Side-chain replacements in a minibinder against a polymer-forming cytoskeletal protein

The target was a polymer-forming cytoskeletal family protein from Bacteriovoracales.

Target sequence: MAEYIEIKQQEFSFFGKGSSITGKFNLRGTTRLSSSVEGELTMTDSSDLTIETEGQFLGTINCHNVEIHGRFSGKINATGKVTIFPSAFVKGELIARSINIGPGASVNINGHTLEK

Starting binder sequence: SSSLSPWETFIFDEEERKKYNLKLINVGPLKDKDGKVIKRLFLLINADDGSLTFPSDGDIPFNLQVKYLPDGTQIVRVRVKLLN

Predicted starting complex, target first:
Amino acid sequence: MAEYIEIKQQEFSFFGKGSSITGKFNLRGTTRLSSSVEGELTMTDSSDLTIETEGQFLGTINCHNVEIHGRFSGKINATGKVTIFPSAFVKGELIARSINIGPGASVNINGHTLEK
Amino acid sequence: SSSLSPWETFIFDEEERKKYNLKLINVGPLKDKDGKVIKRLFLLINADDGSLTFPSDGDIPFNLQVKYLPDGTQIVRVRVKLLN
Repeated sequence: MAEYIEIKQQEFSFFGKGSSITGKFNLRGTTRLSSSVEGELTMTDSSDLTIETEGQFLGTINCHNVEIHGRFSGKINATGKVTIFPSAFVKGELIARSINIGPGASVNINGHTLEK
Repeated sequence: SSSLSPWETFIFDEEERKKYNLKLINVGPLKDKDGKVIKRLFLLINADDGSLTFPSDGDIPFNLQVKYLPDGTQIVRVRVKLLN
């Protein structure tokens, strides 16, 4: 009997450096933003969202977990954890189950942590 | 009209971070009109990496400003919104 190791293709989105994109996005799979994005972004699964150091987002994000290394302004509705890294600049409203802020981050938010 | 607690300012240099390392810090408990405590906001500071955490602990809106001085001192200003 031949053993076959299935290599599954992962869903993935990457918004590359140097782009400026506006719109309404419904995404699945691990998503990384290294561009300037404005609008509404909804993660339709529980995959991780990352705003990379050179990325910035203006508008509304609906997600499970998000890591912010770059710039964010607007509203985040997270069903899980929001992690703000030392390089980040974050302004606006953050709703999450928990909010973690790394040393050095510039933060000016209205926060709200959900109980469950 | 909604009520906001006074701003509380926490100044965390290296010594203060160690003193409060991973201990729940209570931010202005929310009280009803009779003075009964109905909710509390907590924060944690990790002295090893300086991170701040607002854990899942009740349904409490808050305003937060975090600033770093060049020497690494954290200035954390926080206030809670009283529920009507």

All structures and outcomes were computed, and none was tested experimentally.

The first design put alanine in place of binder Gly50, tyrosine in place of Phe62 and tyrosine in place of Val66. Gly50 had grazed the target, while Phe62 and Val66 had made backbone hydrogen bonds and packed with target Gly111 and Val107, respectively. Following these replacements, predicted binding was much weaker. No reliable pose emerged, possibly because tyrosine crowded the space valine had filled.

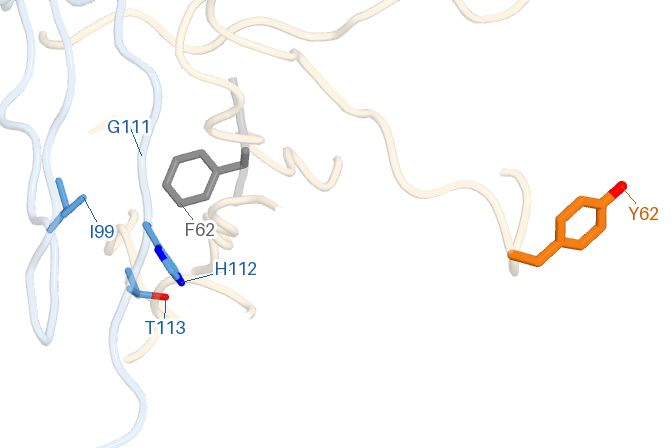
Tyrosine in place of Phe62, overlaid on the parent pose near target Gly111 and Thr113, with the old side chain gray, the new one orange and target residues blue. These views use one predicted model apiece and draw its polar contacts as dashes; some don't hold up in repeat predictions, and the text doesn't count them.

The second design had tyrosine in place of Ile60, which had brushed target residues 111 to 113, and glutamine in place of Phe62. Computed affinity fell sharply relative to the parent sequence. The binder could not be placed with confidence; polar glutamine may have substituted poorly for a ring lying against glycine.

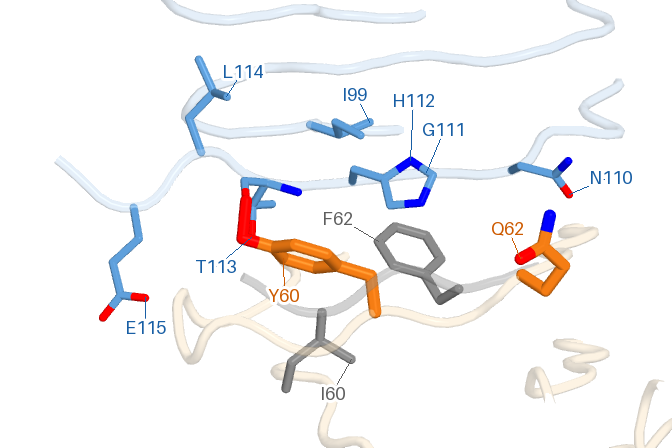
Tyrosine in place of Ile60 and glutamine in place of Phe62, near target Gly111, His112 and Thr113.

The third design combined asparagine in place of Asp49, glutamine in place of Phe62 and valine in place of Leu64. Asp49 had skimmed target Pro103, and Leu64 had packed against target Val107 and Ile109. These changes seemed to leave predicted affinity far lower. The pose was uncertain, perhaps because two hydrophobic contacts were diminished together.

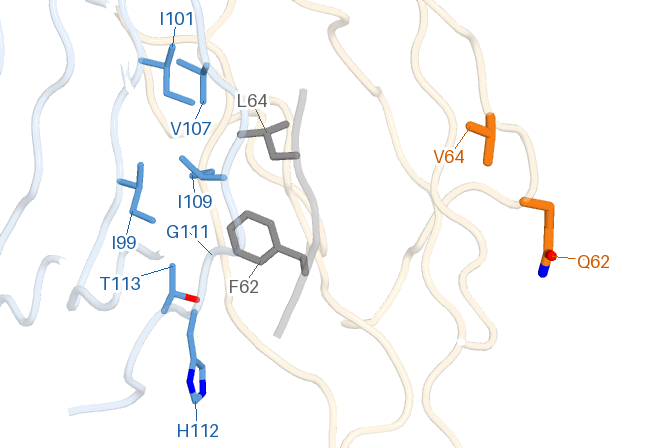
Valine in place of Leu64 and glutamine in place of Phe62, overlaid on the parent pose near target Ile109 and Gly111.

Next came isoleucine in place of Asp49, alanine in place of Ser56 and isoleucine in place of Phe62. Ser56 had hydrogen-bonded to the backbone of target Arg97 and Leu114. Introducing the three greatly decreased modelled affinity. No dependable pose remained, and the loss of either hydroxyl or ring could have contributed.

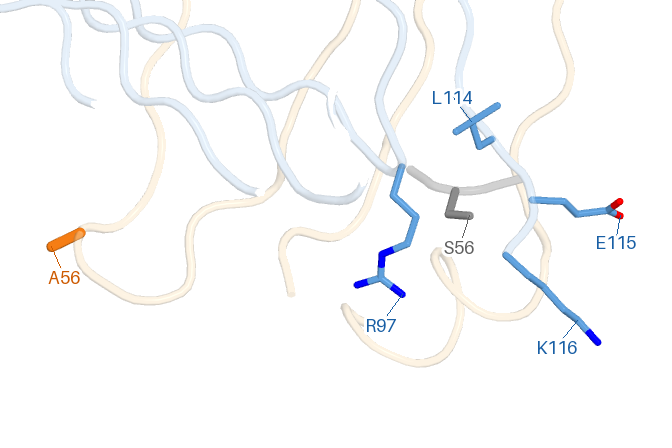
Alanine in place of Ser56, overlaid on the parent pose near target Arg97 and Leu114.

The fifth design had glutamine in place of Pro55, glutamate in place of Asp59 and leucine in place of Phe62. Pro55 had lightly touched target Arg97, Ser98 and Thr113, while Asp59 had hydrogen-bonded to target His112. This binder underperformed the parent sequence in the prediction. Its pose was unresolved, hinting that hydrophobicity alone might not suffice at position 62.

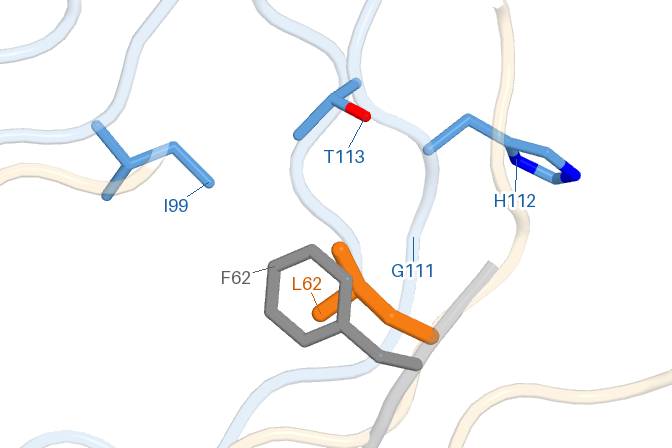
Leucine in place of Phe62, near target Ile99 and Gly111.

The sixth design put valine in place of Phe54, whose backbone had paired with target Ile99, and histidine in place of Asn63, which had hydrogen-bonded to target Asn110. The interface was predicted to bind better, and this design became the parent sequence. Val54 kept the pairing and packed against target Ile99 and Thr113, while His63 hydrogen-bonded to target Asn108 and rested on Asn110. Either change might have outweighed the backbone bonds lost at binder Leu52 and Ser56.

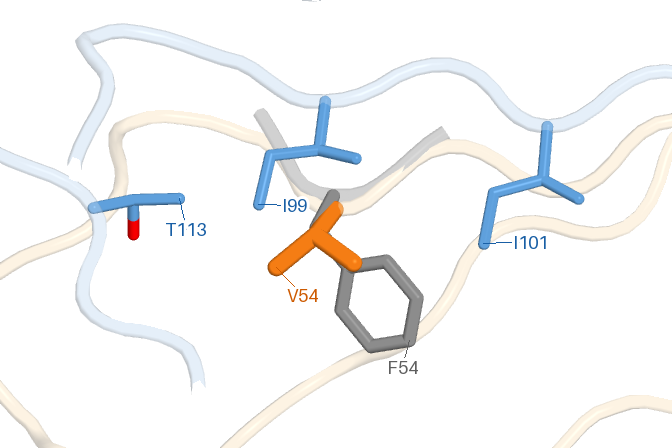
Valine in place of Phe54, near target Ile99, Ile101 and Thr113.

The seventh design had methionine in place of both Asp49 and Leu52, and valine in place of Gln65. Leu52 had paired with and packed against target Ile101, and Gln65 had hydrogen-bonded to target Asn108. Afterward, predicted binding was much weaker. No convincing pose formed; valine could not supply glutamine's hydrogen bond, and flexible methionine may have packed less snugly than leucine.

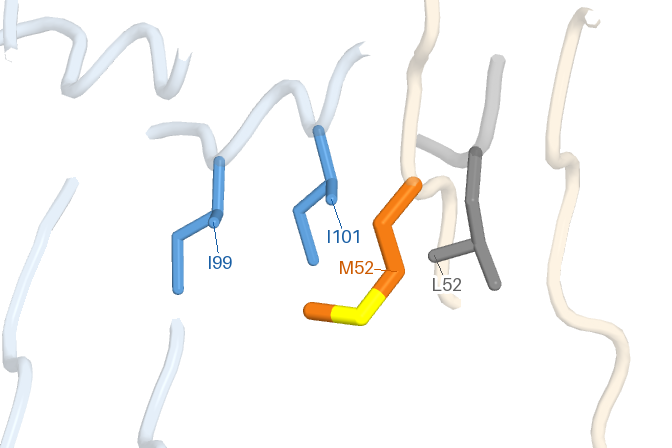
Methionine in place of Leu52, near target Ile99 and Ile101.

The eighth design combined alanine in place of Val54, serine in place of Asp57, which had grazed target Glu115, and tyrosine in place of Phe62. Computed affinity fell relative to the parent sequence. Tyr62 kept the contacts with target Gly111 and hydrogen-bonded to target Thr113, which Ser57 brushed, so a second kind of ring could fit. The cost may have come from Ala54 no longer reaching that threonine, or binder Asp59 losing its bond to target His112.

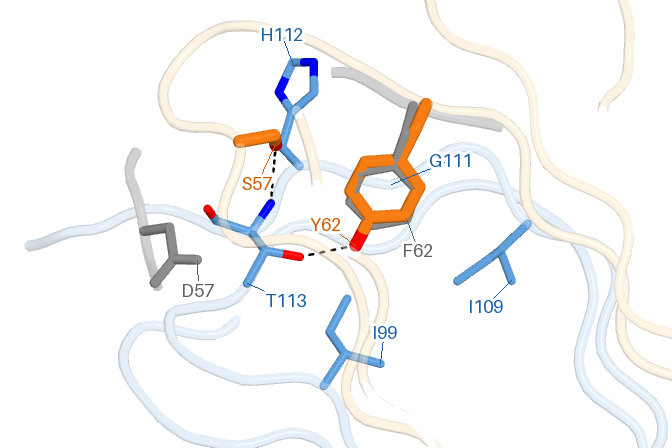
Tyrosine in place of Phe62 and serine in place of Asp57, with target Gly111, His112 and Thr113.

The ninth design had glutamate in place of Asp48, phenylalanine in place of Val54 and threonine in place of Tyr68. Asp48 had made no lasting contact, and Tyr68 had lain against target Pro103 and Gly104. The changes appeared to leave predicted affinity higher, and all three entered the parent sequence. Glu48 stayed clear of the target, and Phe54 kept only its backbone pairing. Thr68 hydrogen-bonded to the backbone of target Gly104, suggesting that a short hydroxyl side chain suited this loop.

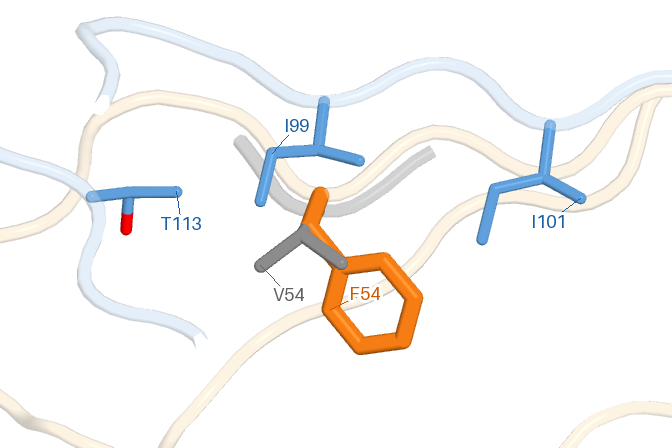
Phenylalanine in place of Val54, near target Ile99, Ile101 and Thr113.

The tenth design put glutamine in place of the lightly contacting Pro55 and tryptophan in place of Val66, the partner of target Val107. Introducing the pair greatly decreased modelled affinity. No trustworthy pose resulted, and tryptophan, like tyrosine earlier, may have been too bulky here.

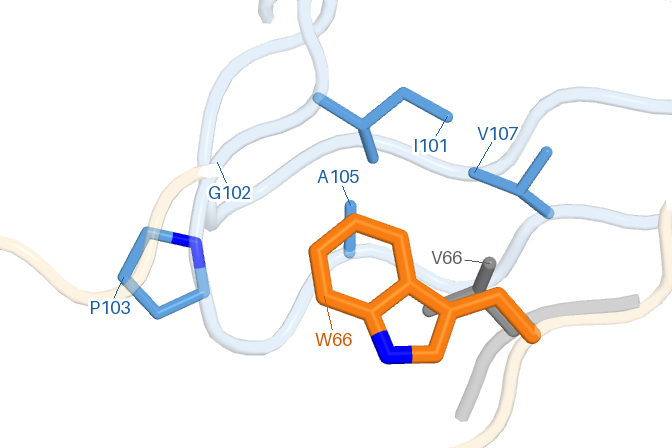
Tryptophan in place of Val66, near target Ile101, Ala105 and Val107.

The eleventh design had asparagine in place of His63, which had bonded to target Asn108, and tyrosine in place of Leu64, which had packed against target Ile109. This binder was predicted to underperform the parent sequence by a wide margin. Its placement was uncertain. Since the starting binder had accommodated Asn63, tyrosine seemed the likelier cause.

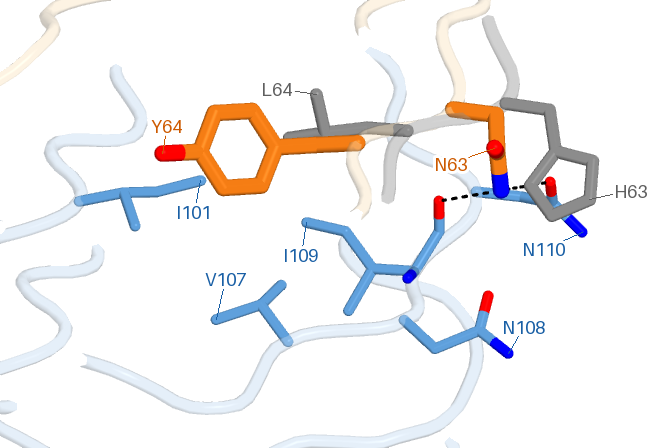
Tyrosine in place of Leu64 and asparagine in place of His63, near target Asn108, Ile109 and Asn110.

The twelfth design combined glutamine in place of Thr53, which had hydrogen-bonded to target Asn100, with leucine in place of Phe62 and isoleucine in place of Val66. The interface was predicted to bind far worse. Without a credible pose, the effects of a longer polar residue, a missing ring and an extra carbon could not be separated.

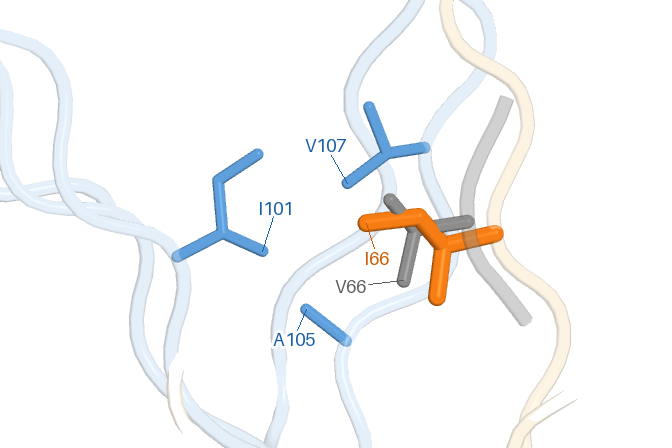
Isoleucine in place of Val66, near target Ile101, Ala105 and Val107.

The thirteenth design had glutamate in place of Leu52, whose backbone had bonded to target Asn100 and Ile101, and valine in place of the lightly contacting Ile60. Following these replacements, predicted binding was much weaker. The pose was indeterminate, perhaps because a charge was costly beside the target's isoleucines.

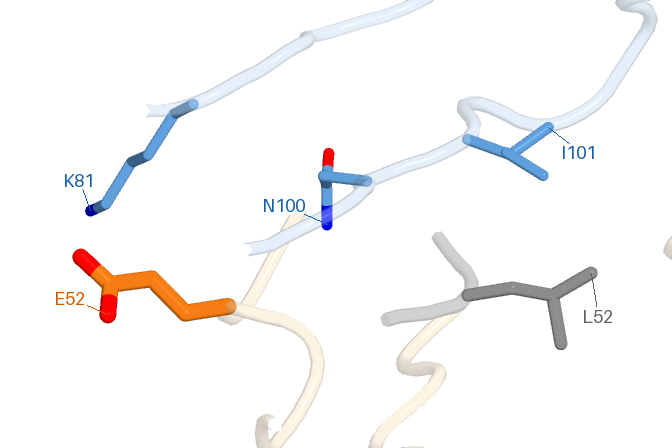
Glutamate in place of Leu52, overlaid on the parent pose near target Lys81, Asn100 and Ile101.

The fourteenth design put arginine in place of Leu52 and tyrosine in place of Thr68, the partner of target Gly104. Computed affinity fell steeply, and no reliable pose was found. Tyr68 had been compatible with earlier poses, so position 52 plausibly disfavored either charge, although threonine's hydrogen bond was also removed.

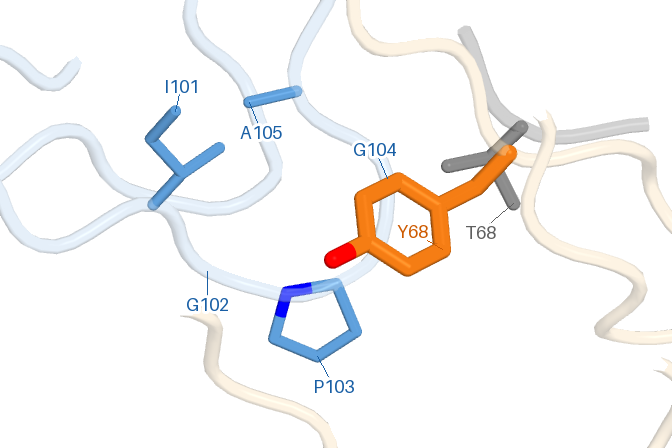
Tyrosine in place of Thr68, near target Pro103 and Gly104.

The fifteenth design had leucine in place of Ile25, tyrosine in place of Pro55 and lysine in place of Pro61. Ile25 had lacked stable target contact, Pro55 had only skimmed the target, and Pro61 had packed against target His112. The changes seemed to leave predicted affinity far higher, and this became the parent sequence. Tyr55 packed on target Ser98, Lys61 kept the histidine contact, and Leu25 remained apart. Binder Phe54, Ser56 and Asp59 gained contacts with target Ile101, Thr113 and Leu114, respectively, though a few others were lost. Removing two prolines, which lack a backbone NH, may have regularized the strands, but the earlier designs with Gln55 cautioned against crediting proline removal alone.

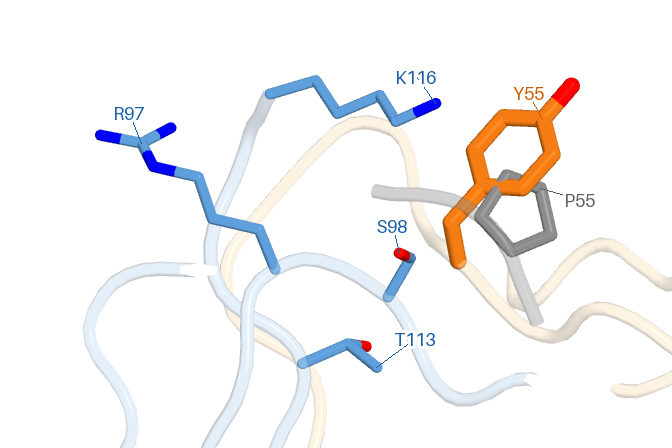
Tyrosine in place of Pro55, near target Arg97, Ser98 and Thr113.

The sixteenth design put glutamine in place of both Leu41 and Asp57, which had grazed target Thr113 and Glu115, respectively. Introducing them decreased modelled affinity. Gln41 lost its contact, Gln57 kept its own, and binder Gln65 stopped packing on target Asn108. Binder Lys39 gained a salt bridge to target Glu115, so the contacts did not clearly explain the decline.

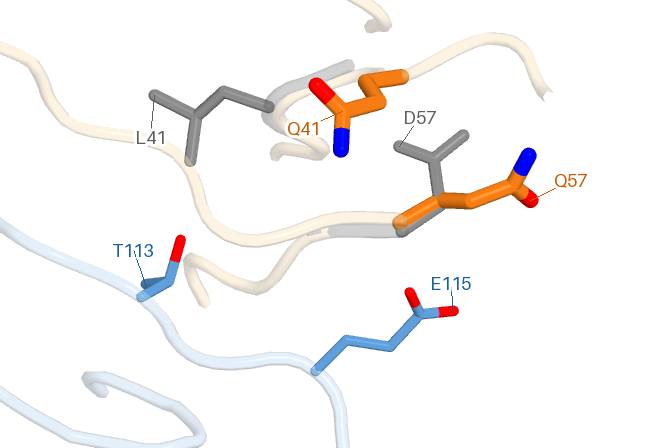
Glutamine in place of Asp57 and Leu41, with target Thr113 and Glu115.

The seventeenth design had leucine in place of Arg17 and valine in place of Asn26, neither of which had steadily touched the target. This binder underperformed the parent sequence in the prediction. Neither new residue engaged the target, and although binder Gln74 now packed on target Pro103, the contacts left the result unexplained.

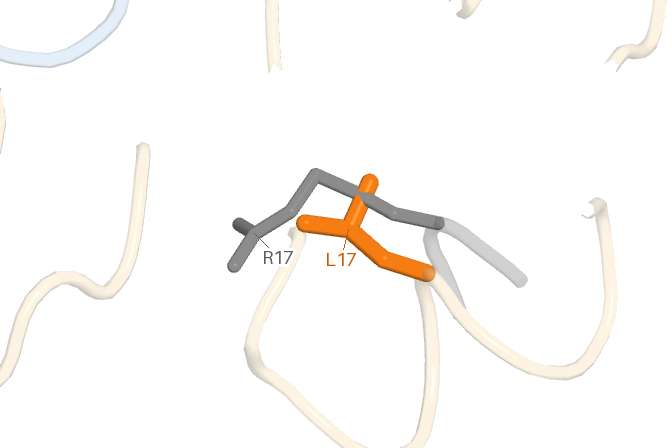
Leucine in place of Arg17, with no target residue near enough to be shown.

The fifteenth design was therefore the best overall, with a confidently modelled interface and far stronger predicted binding than the starting binder. It carried Leu25, Glu48, Tyr55, Lys61, His63 and Thr68, with the original Phe54 restored.

Final binder sequence: SSSLSPWETFIFDEEERKKYNLKLLNVGPLKDKDGKVIKRLFLLINAEDGSLTFYSDGDIKFHLQVKTLPDGTQIVRVRVKLLN

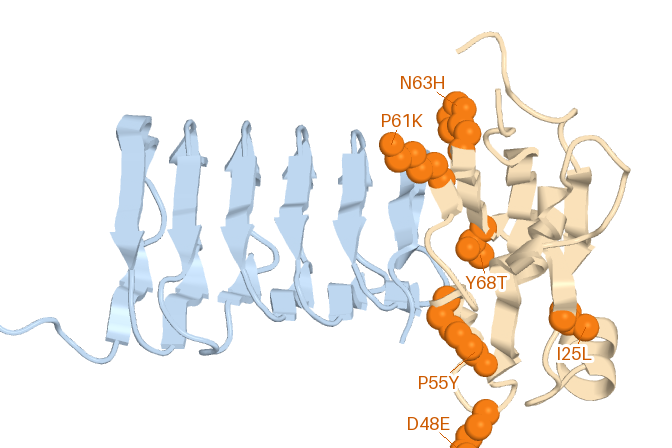
The final complex, with the target pale blue, the binder pale orange and side chains differing from the start as orange spheres.

The predictions favored two binder strands pairing with the target's C-terminal strands. Binder Leu52 and Phe54 made backbone bonds to target Ile101 and Ile99, while Ile60, Phe62, Leu64 and Val66 did so to target Thr113, Gly111, Ile109 and Val107. The preferred side chains were hydrophobic and closely sized: leucine at 52 and 64, phenylalanine or valine at 54, isoleucine at 60, an aromatic ring at 62 and valine at 66. Around them, binder Thr53, Ser56 and Thr68 offered short hydrogen-bonding groups, while Tyr55, Lys61 and Gln65 packed on polar target residues. The predictions argued against charge at 52, loss of the ring at 62 and larger residues at 64 or 66, although every replacement had been tested alongside others, so each preference remained an inference.